PriB is a bacterial protein that helps restart stalled DNA replication. The site considered here runs across its beta strands, from a short helix to the acidic C-terminal tail, and the binder is an antibody Fv.

Target sequence: MVTTNRLVLSGTVCKTPVRKVSPSGIPHCQFVLEHRSTQQEAGFSRQTWCRMPIVVSGQQSQALTHSITVGSQLTVEGFISCHQGRNGLNKLVLHAEQIEFIDSGD

Starting design: VH: EVQLVQSGAEVKKPGSSVKVSCKASGYIFSHRSISWVRQAPGQGLEWMGEIVPLLGRTYYAQKFQGRVTITADESTSTAYMELSSLRSEDTAVYYCARTRFPTGYLPYWGQGTLVTVSS VL: NFMLTQPHSVSESPGKTVTISCTRSSGSILSDYVQWYQQRPGSAPTTVIHRDNNRPSGVPDRFSGSIDSSSNSASLTISGLKTEDEADYYCQSKDRSTRLTVFGGGTKLTVL

Predicted complex (target, then binder):
Amino acid sequence: MVTTNRLVLSGTVCKTPVRKVSPSGIPHCQFVLEHRSTQQEAGFSRQTWCRMPIVVSGQQSQALTHSITVGSQLTVEGFISCHQGRNGLNKLVLHAEQIEFIDSGD
Amino acid sequence: EVQLVQSGAEVKKPGSSVKVSCKASGYIFSHRSISWVRQAPGQGLEWMGEIVPLLGRTYYAQKFQGRVTITADESTSTAYMELSSLRSEDTAVYYCARTRFPTGYLPYWGQGTLVTVSS
Amino acid sequence: NFMLTQPHSVSESPGKTVTISCTRSSGSILSDYVQWYQQRPGSAPTTVIHRDNNRPSGVPDRFSGSIDSSSNSASLTISGLKTEDEADYYCQSKDRSTRLTVFGGGTKLTVL
């Protein structure tokens, strides 16, 4: 059985985090991480970019995520899942399990 | 300058518990994870677990699952490792180390805390 | 989870070159970065290599790291050996799928 679902992405928060509470009472913090890089693919340099929706779930995580603002530079690790919107289009979301700030002191 | 300063050596009896502290300074405490690593006399390094303070999440090595509890106190910038049901084979130096995600790199280590378990 | 296997000991004369291996038991050595630490008696470990082949500031360039995918191993190479290099050396990786950290068993380097 294939069980691995793991994505690591670095980027800059490009939209103000939004906080919501699900119908089951679980709080969520949602933001968008913008990634840009140059990758090697089939012997060629490729400029890449994406805006990845991020969700951080759980009561304890909510207070700690208040330090995350537009312009925060982060590395995020977690699992990805799709959410089907009302128009039938899927949105890919990264469910964060670990986040670190990219600080100059490392 | 990043520093991790641990509590002093302890002598414990079998069956008891020990709680070692690790006070961090020189960085924003919630921005980095802390691992606990032990080393028995004459033996190698053994990873016990880590805490992600930003998310309040912990991860433990299977060997220690159920016996180890790792916590953090943001207000004091201090991580704790508690090991219960101590046995003589738990005699070791216990280190805290700051972890760099996602590589698992451990650039900064505490000075170590000797825990001796004897009758 | 995977294991990292190191030789128990290695020895070599001052001025010579030694290589310490670190073999991964399952999954590819290429999947997760390898770190190398030096530990002298009574002291906490210090880093000599991280991310396979990067030296932190202050580590002499005679320390180098490499990866051999055909043998599924990492290596720490120390050239121009000095007596001060006598220490225990550990490799380490983090299994990204489980988030568990694995250390090799350690290698005692003797400089004769």

All structures and binding effects described here, however plausible, are computed rather than measured. Numbering is sequential along each chain. Antibody residues are marked heavy or light, and the others belong to PriB. Each variant is made from, and compared with, the incumbent, the best design so far.

## Variant 1: heavy 101

Asparagine in place of heavy Phe101 has no predicted effect on binding. The ring lies across target Thr75, Val76, Glu77, Gln98 and Glu100, whereas asparagine hydrogen-bonds to Gln98 and Glu100. Both keep a backbone hydrogen bond to Glu100, and the polar contacts may offset the lost packing. The starting design remains the incumbent.

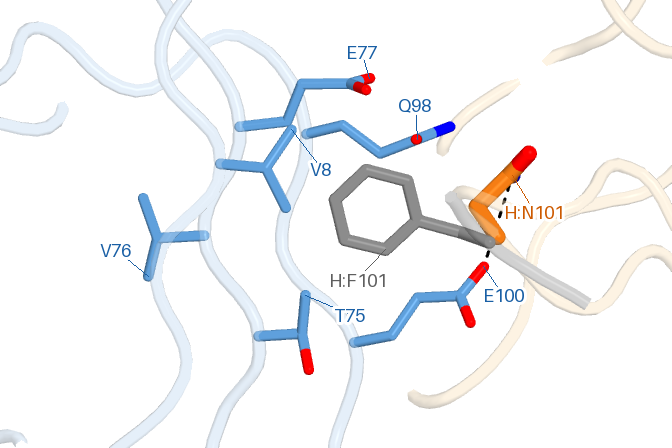
Asparagine (orange) in place of heavy Phe101 (gray), with target Thr75, Glu77, Gln98 and Glu100 (blue). Only one of the repeated predictions is pictured each time, with dashes for its possible hydrogen bonds; only those that persist from model to model count as bonds in the text.

## Variant 2: heavy 102

Phenylalanine in place of heavy Pro102 greatly enhances predicted affinity. In this CDR-H3 position, proline touches only target Val8, while phenylalanine covers Thr75, Glu77, Gln98 and Glu100. A broad ring probably suits the surface formed by the carbon portions of these polar side chains. This variant becomes the incumbent.

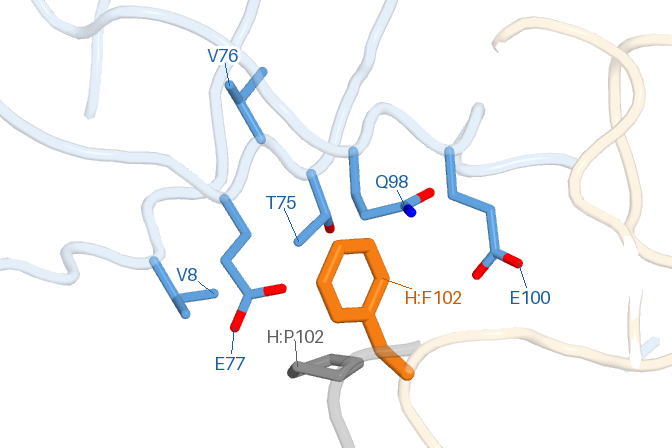
Phenylalanine in place of heavy Pro102, with target Val8, Thr75, Glu77, Gln98 and Glu100.

## Variant 3: light 50

Here arginine in place of light His50 is examined, and modelled binding is unaffected. The framework histidine grazes target Asp106, while arginine hydrogen-bonds to the backbone of Gly105. An extra bond to the tail's end seems worth little, and the incumbent stays.

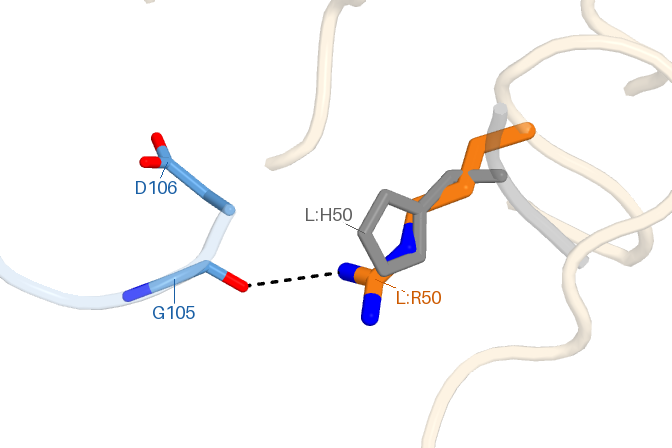
Arginine in place of light His50, with target Gly105 and Asp106.

## Variant 4: heavy 55 and 102

Phenylalanine in place of heavy Leu55, with leucine in place of heavy Phe102: no predicted effect. Heavy 55 trades target Gln98 for Val56, Ser61, Ala96 and Glu97, while heavy 102 now reaches only Val8 and Thr75. A gain may cancel a loss, and neither mutation is kept.

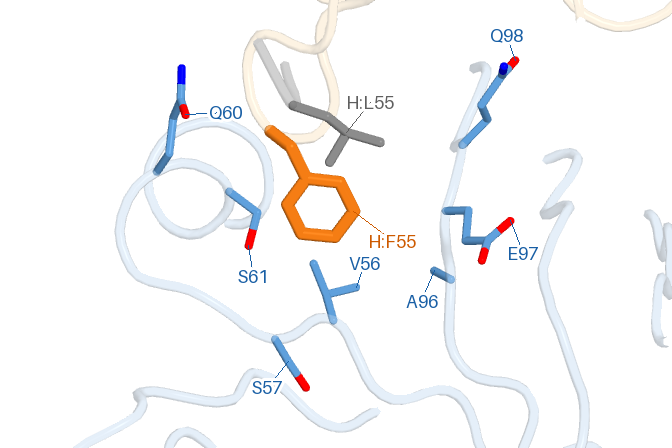
Phenylalanine in place of heavy Leu55, with target Val56, Ser61, Ala96 and Glu97.

## Variant 5: heavy 32 and 57

Glycine in place of heavy Arg32, with glutamine in place of heavy Arg57, reduces predicted affinity. Heavy 32 gives up a salt bridge to target Asp106 and a hydrogen bond to the backbone of target Phe101. Heavy 57 loses its bond to the Glu97 backbone. Either mutation could be responsible.

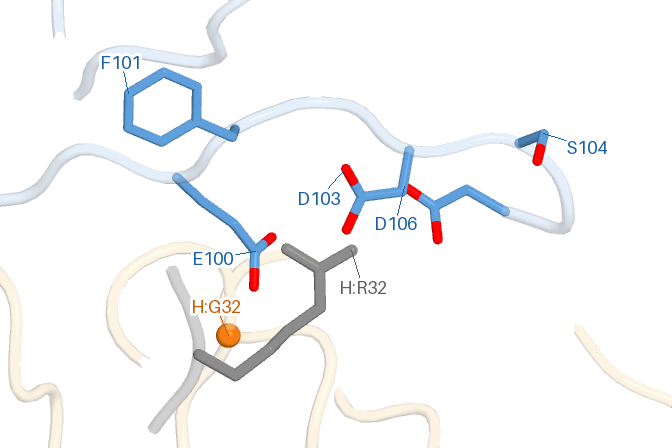
Glycine in place of heavy Arg32, with target Glu100, Phe101 and Asp106.

## Variant 6: heavy 32

With leucine in place of heavy Arg32, computed binding is diminished. Leucine rests against target Glu100 but can form neither the salt bridge nor the hydrogen bond. This suggests that CDR-H1 needs a positive hydrogen-bond donor facing the acidic tail.

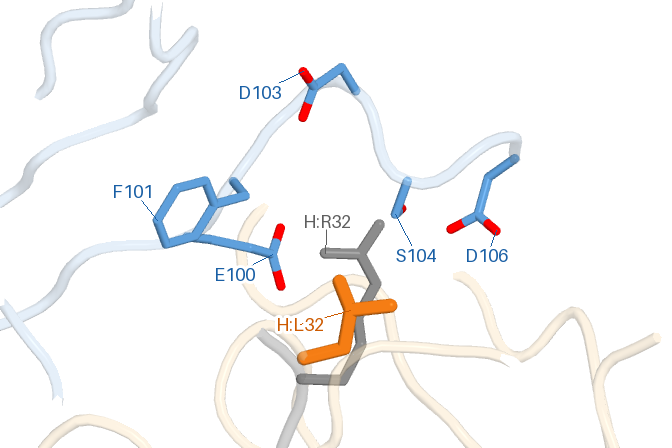
Leucine in place of heavy Arg32, with target Glu100, Phe101 and Asp106.

## Variant 7: heavy 55

Isoleucine in place of heavy Leu55 has no predicted effect. It keeps the CDR-H2 contact with target Gln98 and adds Glu97, against which heavy Arg57 no longer packs. The two isomers appear interchangeable, and leucine stays.

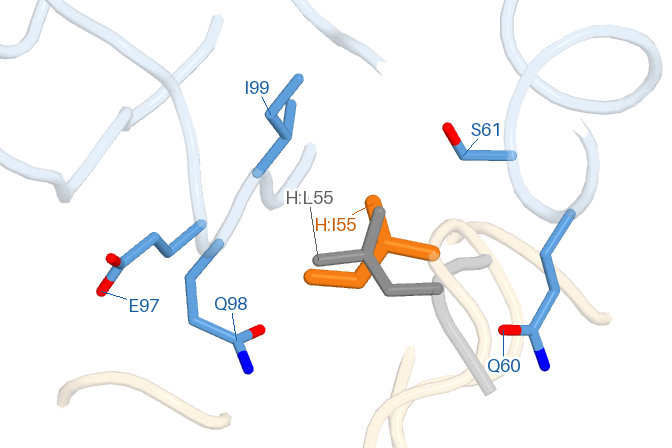
Isoleucine in place of heavy Leu55, with target Glu97 and Gln98.

## Variant 8: heavy 52 and 98

Alanine in place of heavy Val52, with serine in place of heavy Arg98, is neutral for predicted affinity. Alanine scarcely reaches target Gln98, and serine drops the salt bridge to Asp106. New contacts from heavy His31 and heavy Leu54 may compensate. The incumbent is unchanged.

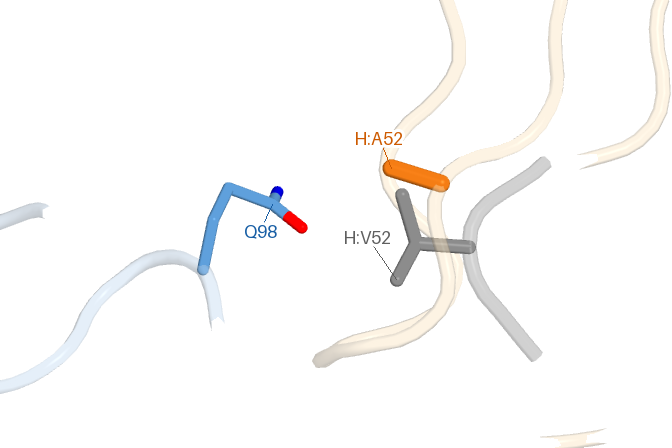
Alanine in place of heavy Val52, with target Gln98.

## Variant 9: heavy 31 and 32

Here glutamine in place of heavy His31 accompanies lysine in place of heavy Arg32, and modelled binding is diminished. Glutamine still lies against target Phe101 but lacks histidine's hydrogen bond to Asp103. Lysine preserves arginine's contacts and adds a salt bridge to Asp103. Suspicion therefore falls on glutamine, though the pair does not isolate it.

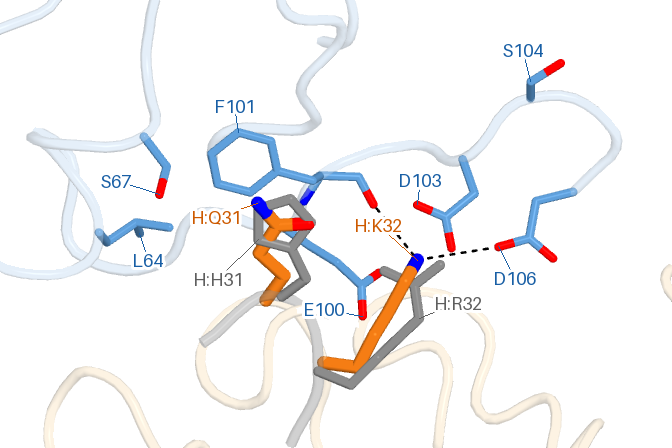
Glutamine in place of heavy His31 and lysine in place of heavy Arg32, with target Phe101, Asp103 and Asp106.

## Variant 10: heavy 32 and 100

Lysine in place of heavy Arg32, with leucine in place of heavy Arg100: predicted to be favorable. Lysine again pairs with both target Asp103 and Asp106. Leucine keeps the packing against Asp106 but forfeits a hydrogen bond to its backbone and the salt bridges to it and Glu100. Less crowding of positive charges may help, but neither mutation can be credited alone. Both enter the incumbent.

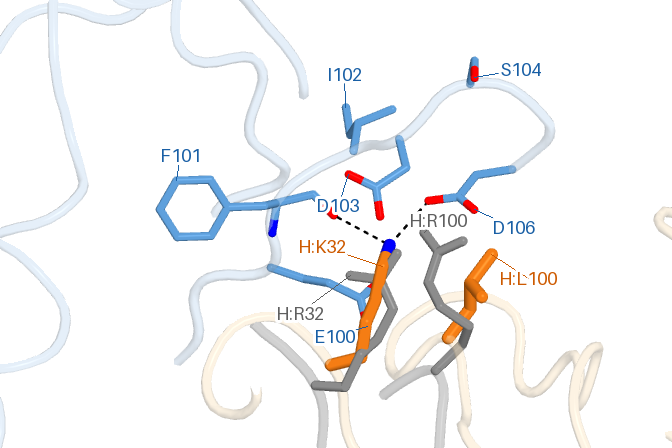
Lysine in place of heavy Arg32 and leucine in place of heavy Arg100, with target Glu100, Asp103 and Asp106.

## Variant 11: heavy 102

Leucine in place of heavy Phe102 reduces predicted affinity. It retains target Val8 but loses Thr75, Glu77, Gln98 and Glu100, so hydrophobicity without the ring's breadth seems insufficient. In variant 4, heavy Phe55 may have masked this cost.

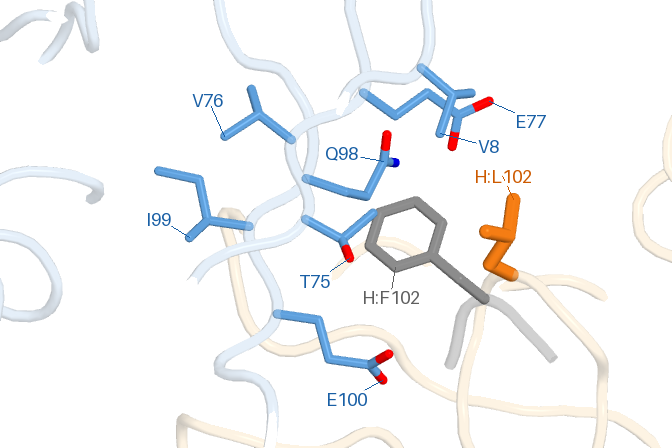
Leucine in place of heavy Phe102, with target Val8, Thr75, Glu77, Gln98 and Glu100.

## Variant 12: light 51

Here tyrosine in place of light Arg51 is examined, and computed binding weakens. Both residues hydrogen-bond from CDR-L2 to the backbone of target Asp106, so the direct contacts do not explain the difference. Removing a positive charge near the acidic tail may matter.

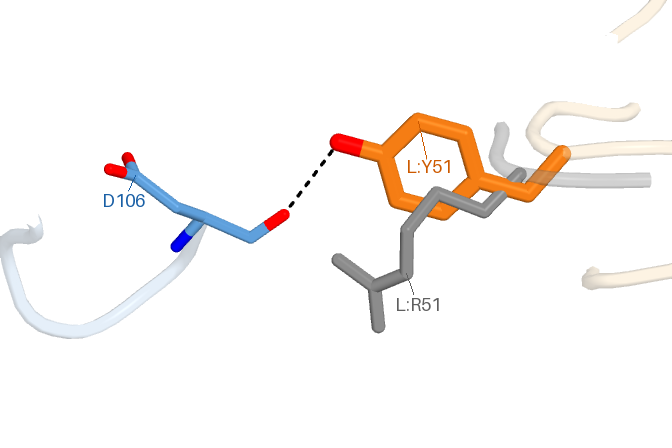
Tyrosine in place of light Arg51, with target Asp106.

## Variant 13: heavy 102

Glutamine in place of heavy Phe102 is predicted to be unfavorable. Packing shrinks to target Thr75 alone, and a new backbone hydrogen bond to Glu100 apparently cannot make up for the ring.

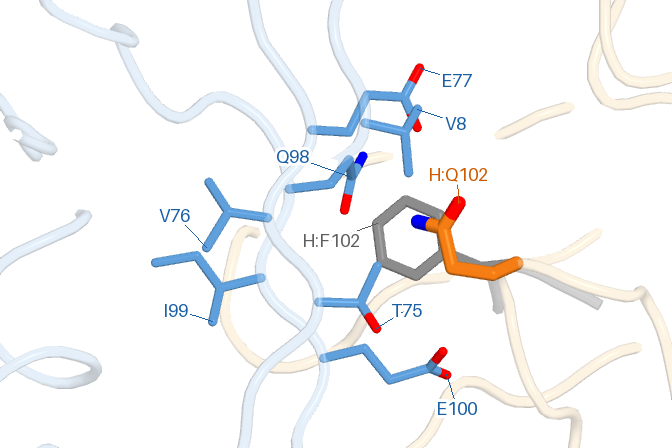
Glutamine in place of heavy Phe102, with target Thr75, Glu77, Gln98 and Glu100.

## Variant 14: heavy 31

Isoleucine in place of heavy His31 sharply reduces predicted affinity. It keeps the contact with target Phe101 and adds Leu64, but loses the hydrogen bond that histidine makes to Ser67 in this incumbent. A flat, polar ring may fit better than a branched hydrocarbon, although the contacts hardly explain so large a drop.

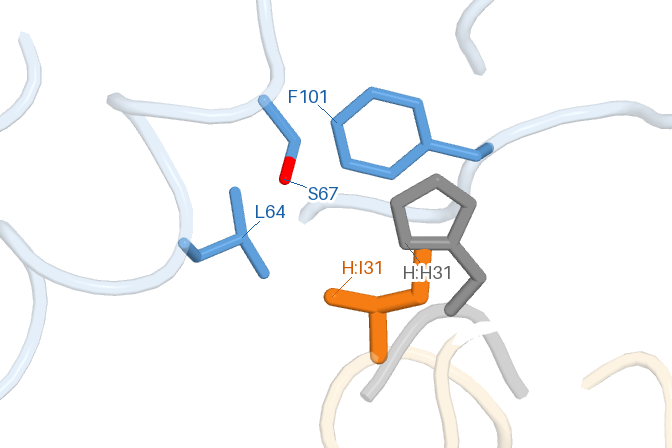
Isoleucine in place of heavy His31, with target Leu64, Ser67 and Phe101.

## Variant 15: heavy 57

With tyrosine in place of heavy Arg57, modelled binding is unaffected. Arginine's hydrogen bond to the backbone of target Glu97 gives way to glancing contact with Glu97 and Gln98. That bond seems dispensable, which points to heavy 32 as the likelier cause in variant 5. The incumbent stays.

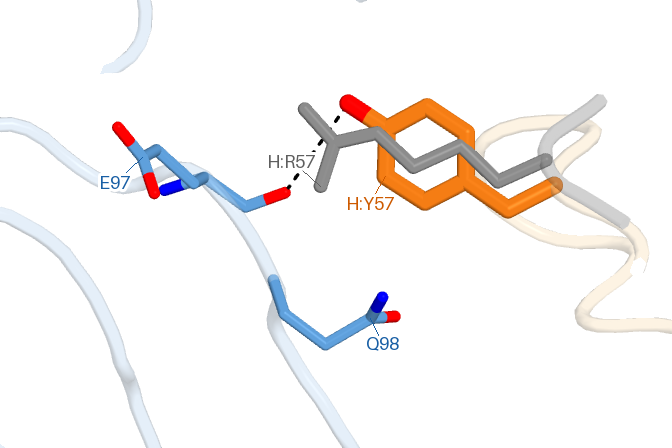
Tyrosine in place of heavy Arg57, with target Glu97 and Gln98.

## Variant 16: heavy 52

Glutamate in place of heavy Val52 is predicted to be favorable. Both side chains sit against target Gln98, and no new bond appears, so the contacts leave the gain unexplained. A longer, polar side chain may suit the neighboring amide. This variant becomes the incumbent.

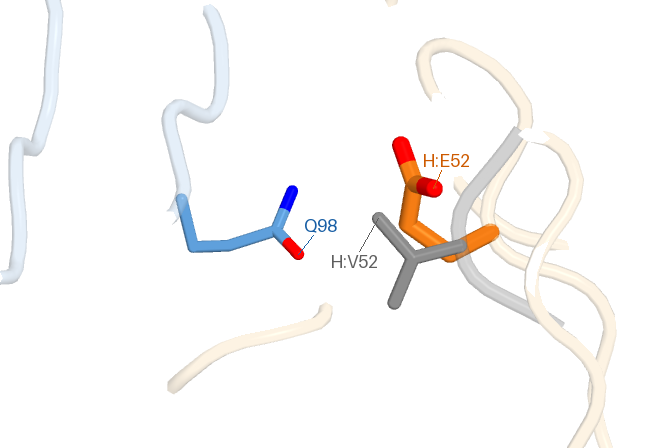
Glutamate in place of heavy Val52, with target Gln98.

## Variant 17: heavy 52 and light 99

Valine in place of heavy Glu52, with lysine in place of light Arg99, reduces predicted affinity. Valine now only brushes target Gln98, while lysine preserves the CDR-L3 salt bridge to Glu77. Given variant 16, losing glutamate is the likely cause, though lysine may contribute.

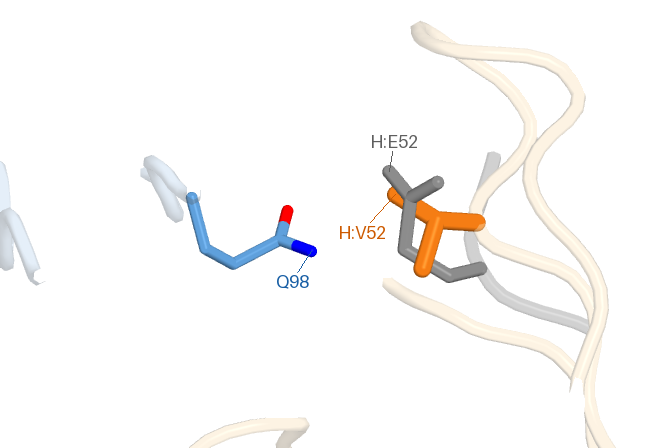
Valine in place of heavy Glu52, with target Gln98.

## Variant 18: heavy 102

Here lysine in place of heavy Phe102 is examined, and computed binding is diminished. Of the ring's partners it keeps only target Thr75, and it forms no salt bridge with Glu77 or Glu100. This patch seems to reward shape over complementary charge.

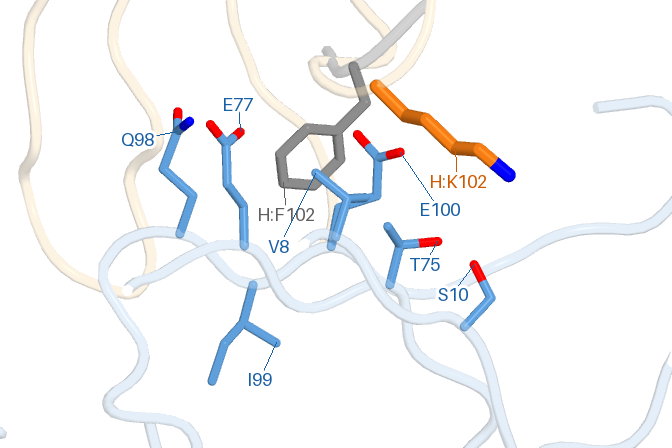
Lysine in place of heavy Phe102, with target Thr75, Glu77, Gln98 and Glu100.

## What PriB wants from a binder

The best design is variant 16, predicted to bind far better than the start, with a confidently modelled interface. Its mutations give the heavy chain Lys32, Glu52, Leu100 and Phe102.

Final design: VH: EVQLVQSGAEVKKPGSSVKVSCKASGYIFSHKSISWVRQAPGQGLEWMGEIEPLLGRTYYAQKFQGRVTITADESTSTAYMELSSLRSEDTAVYYCARTLFFTGYLPYWGQGTLVTVSS VL: NFMLTQPHSVSESPGKTVTISCTRSSGSILSDYVQWYQQRPGSAPTTVIHRDNNRPSGVPDRFSGSIDSSSNSASLTISGLKTEDEADYYCQSKDRSTRLTVFGGGTKLTVL

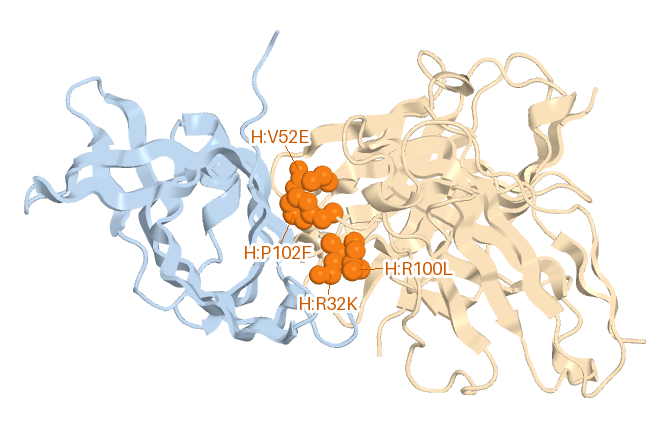
The final complex, with PriB in pale blue, the antibody in pale orange and the side chains that differ from the start as orange spheres.

Above all, the predictions favor an aromatic ring at heavy 102, spread over target Thr75, Glu77, Gln98 and Glu100. Toward the acidic tail they favor histidine at heavy 31, arginine at light 51 and a positive side chain at heavy 32, best as lysine paired with leucine at heavy 100. Glutamate is preferred at heavy 52, beside target Gln98. The modelled interface also retains a backbone hydrogen bond from heavy 101 to target Glu100 and a salt bridge from light 99 to target Glu77.

Heavy 55, 57 and 101 and light 50 tolerate the replacements tried. The predictions argue against proline, leucine, glutamine or lysine at heavy 102, an uncharged residue at heavy 32, tyrosine at light 51 and, especially, isoleucine at heavy 31.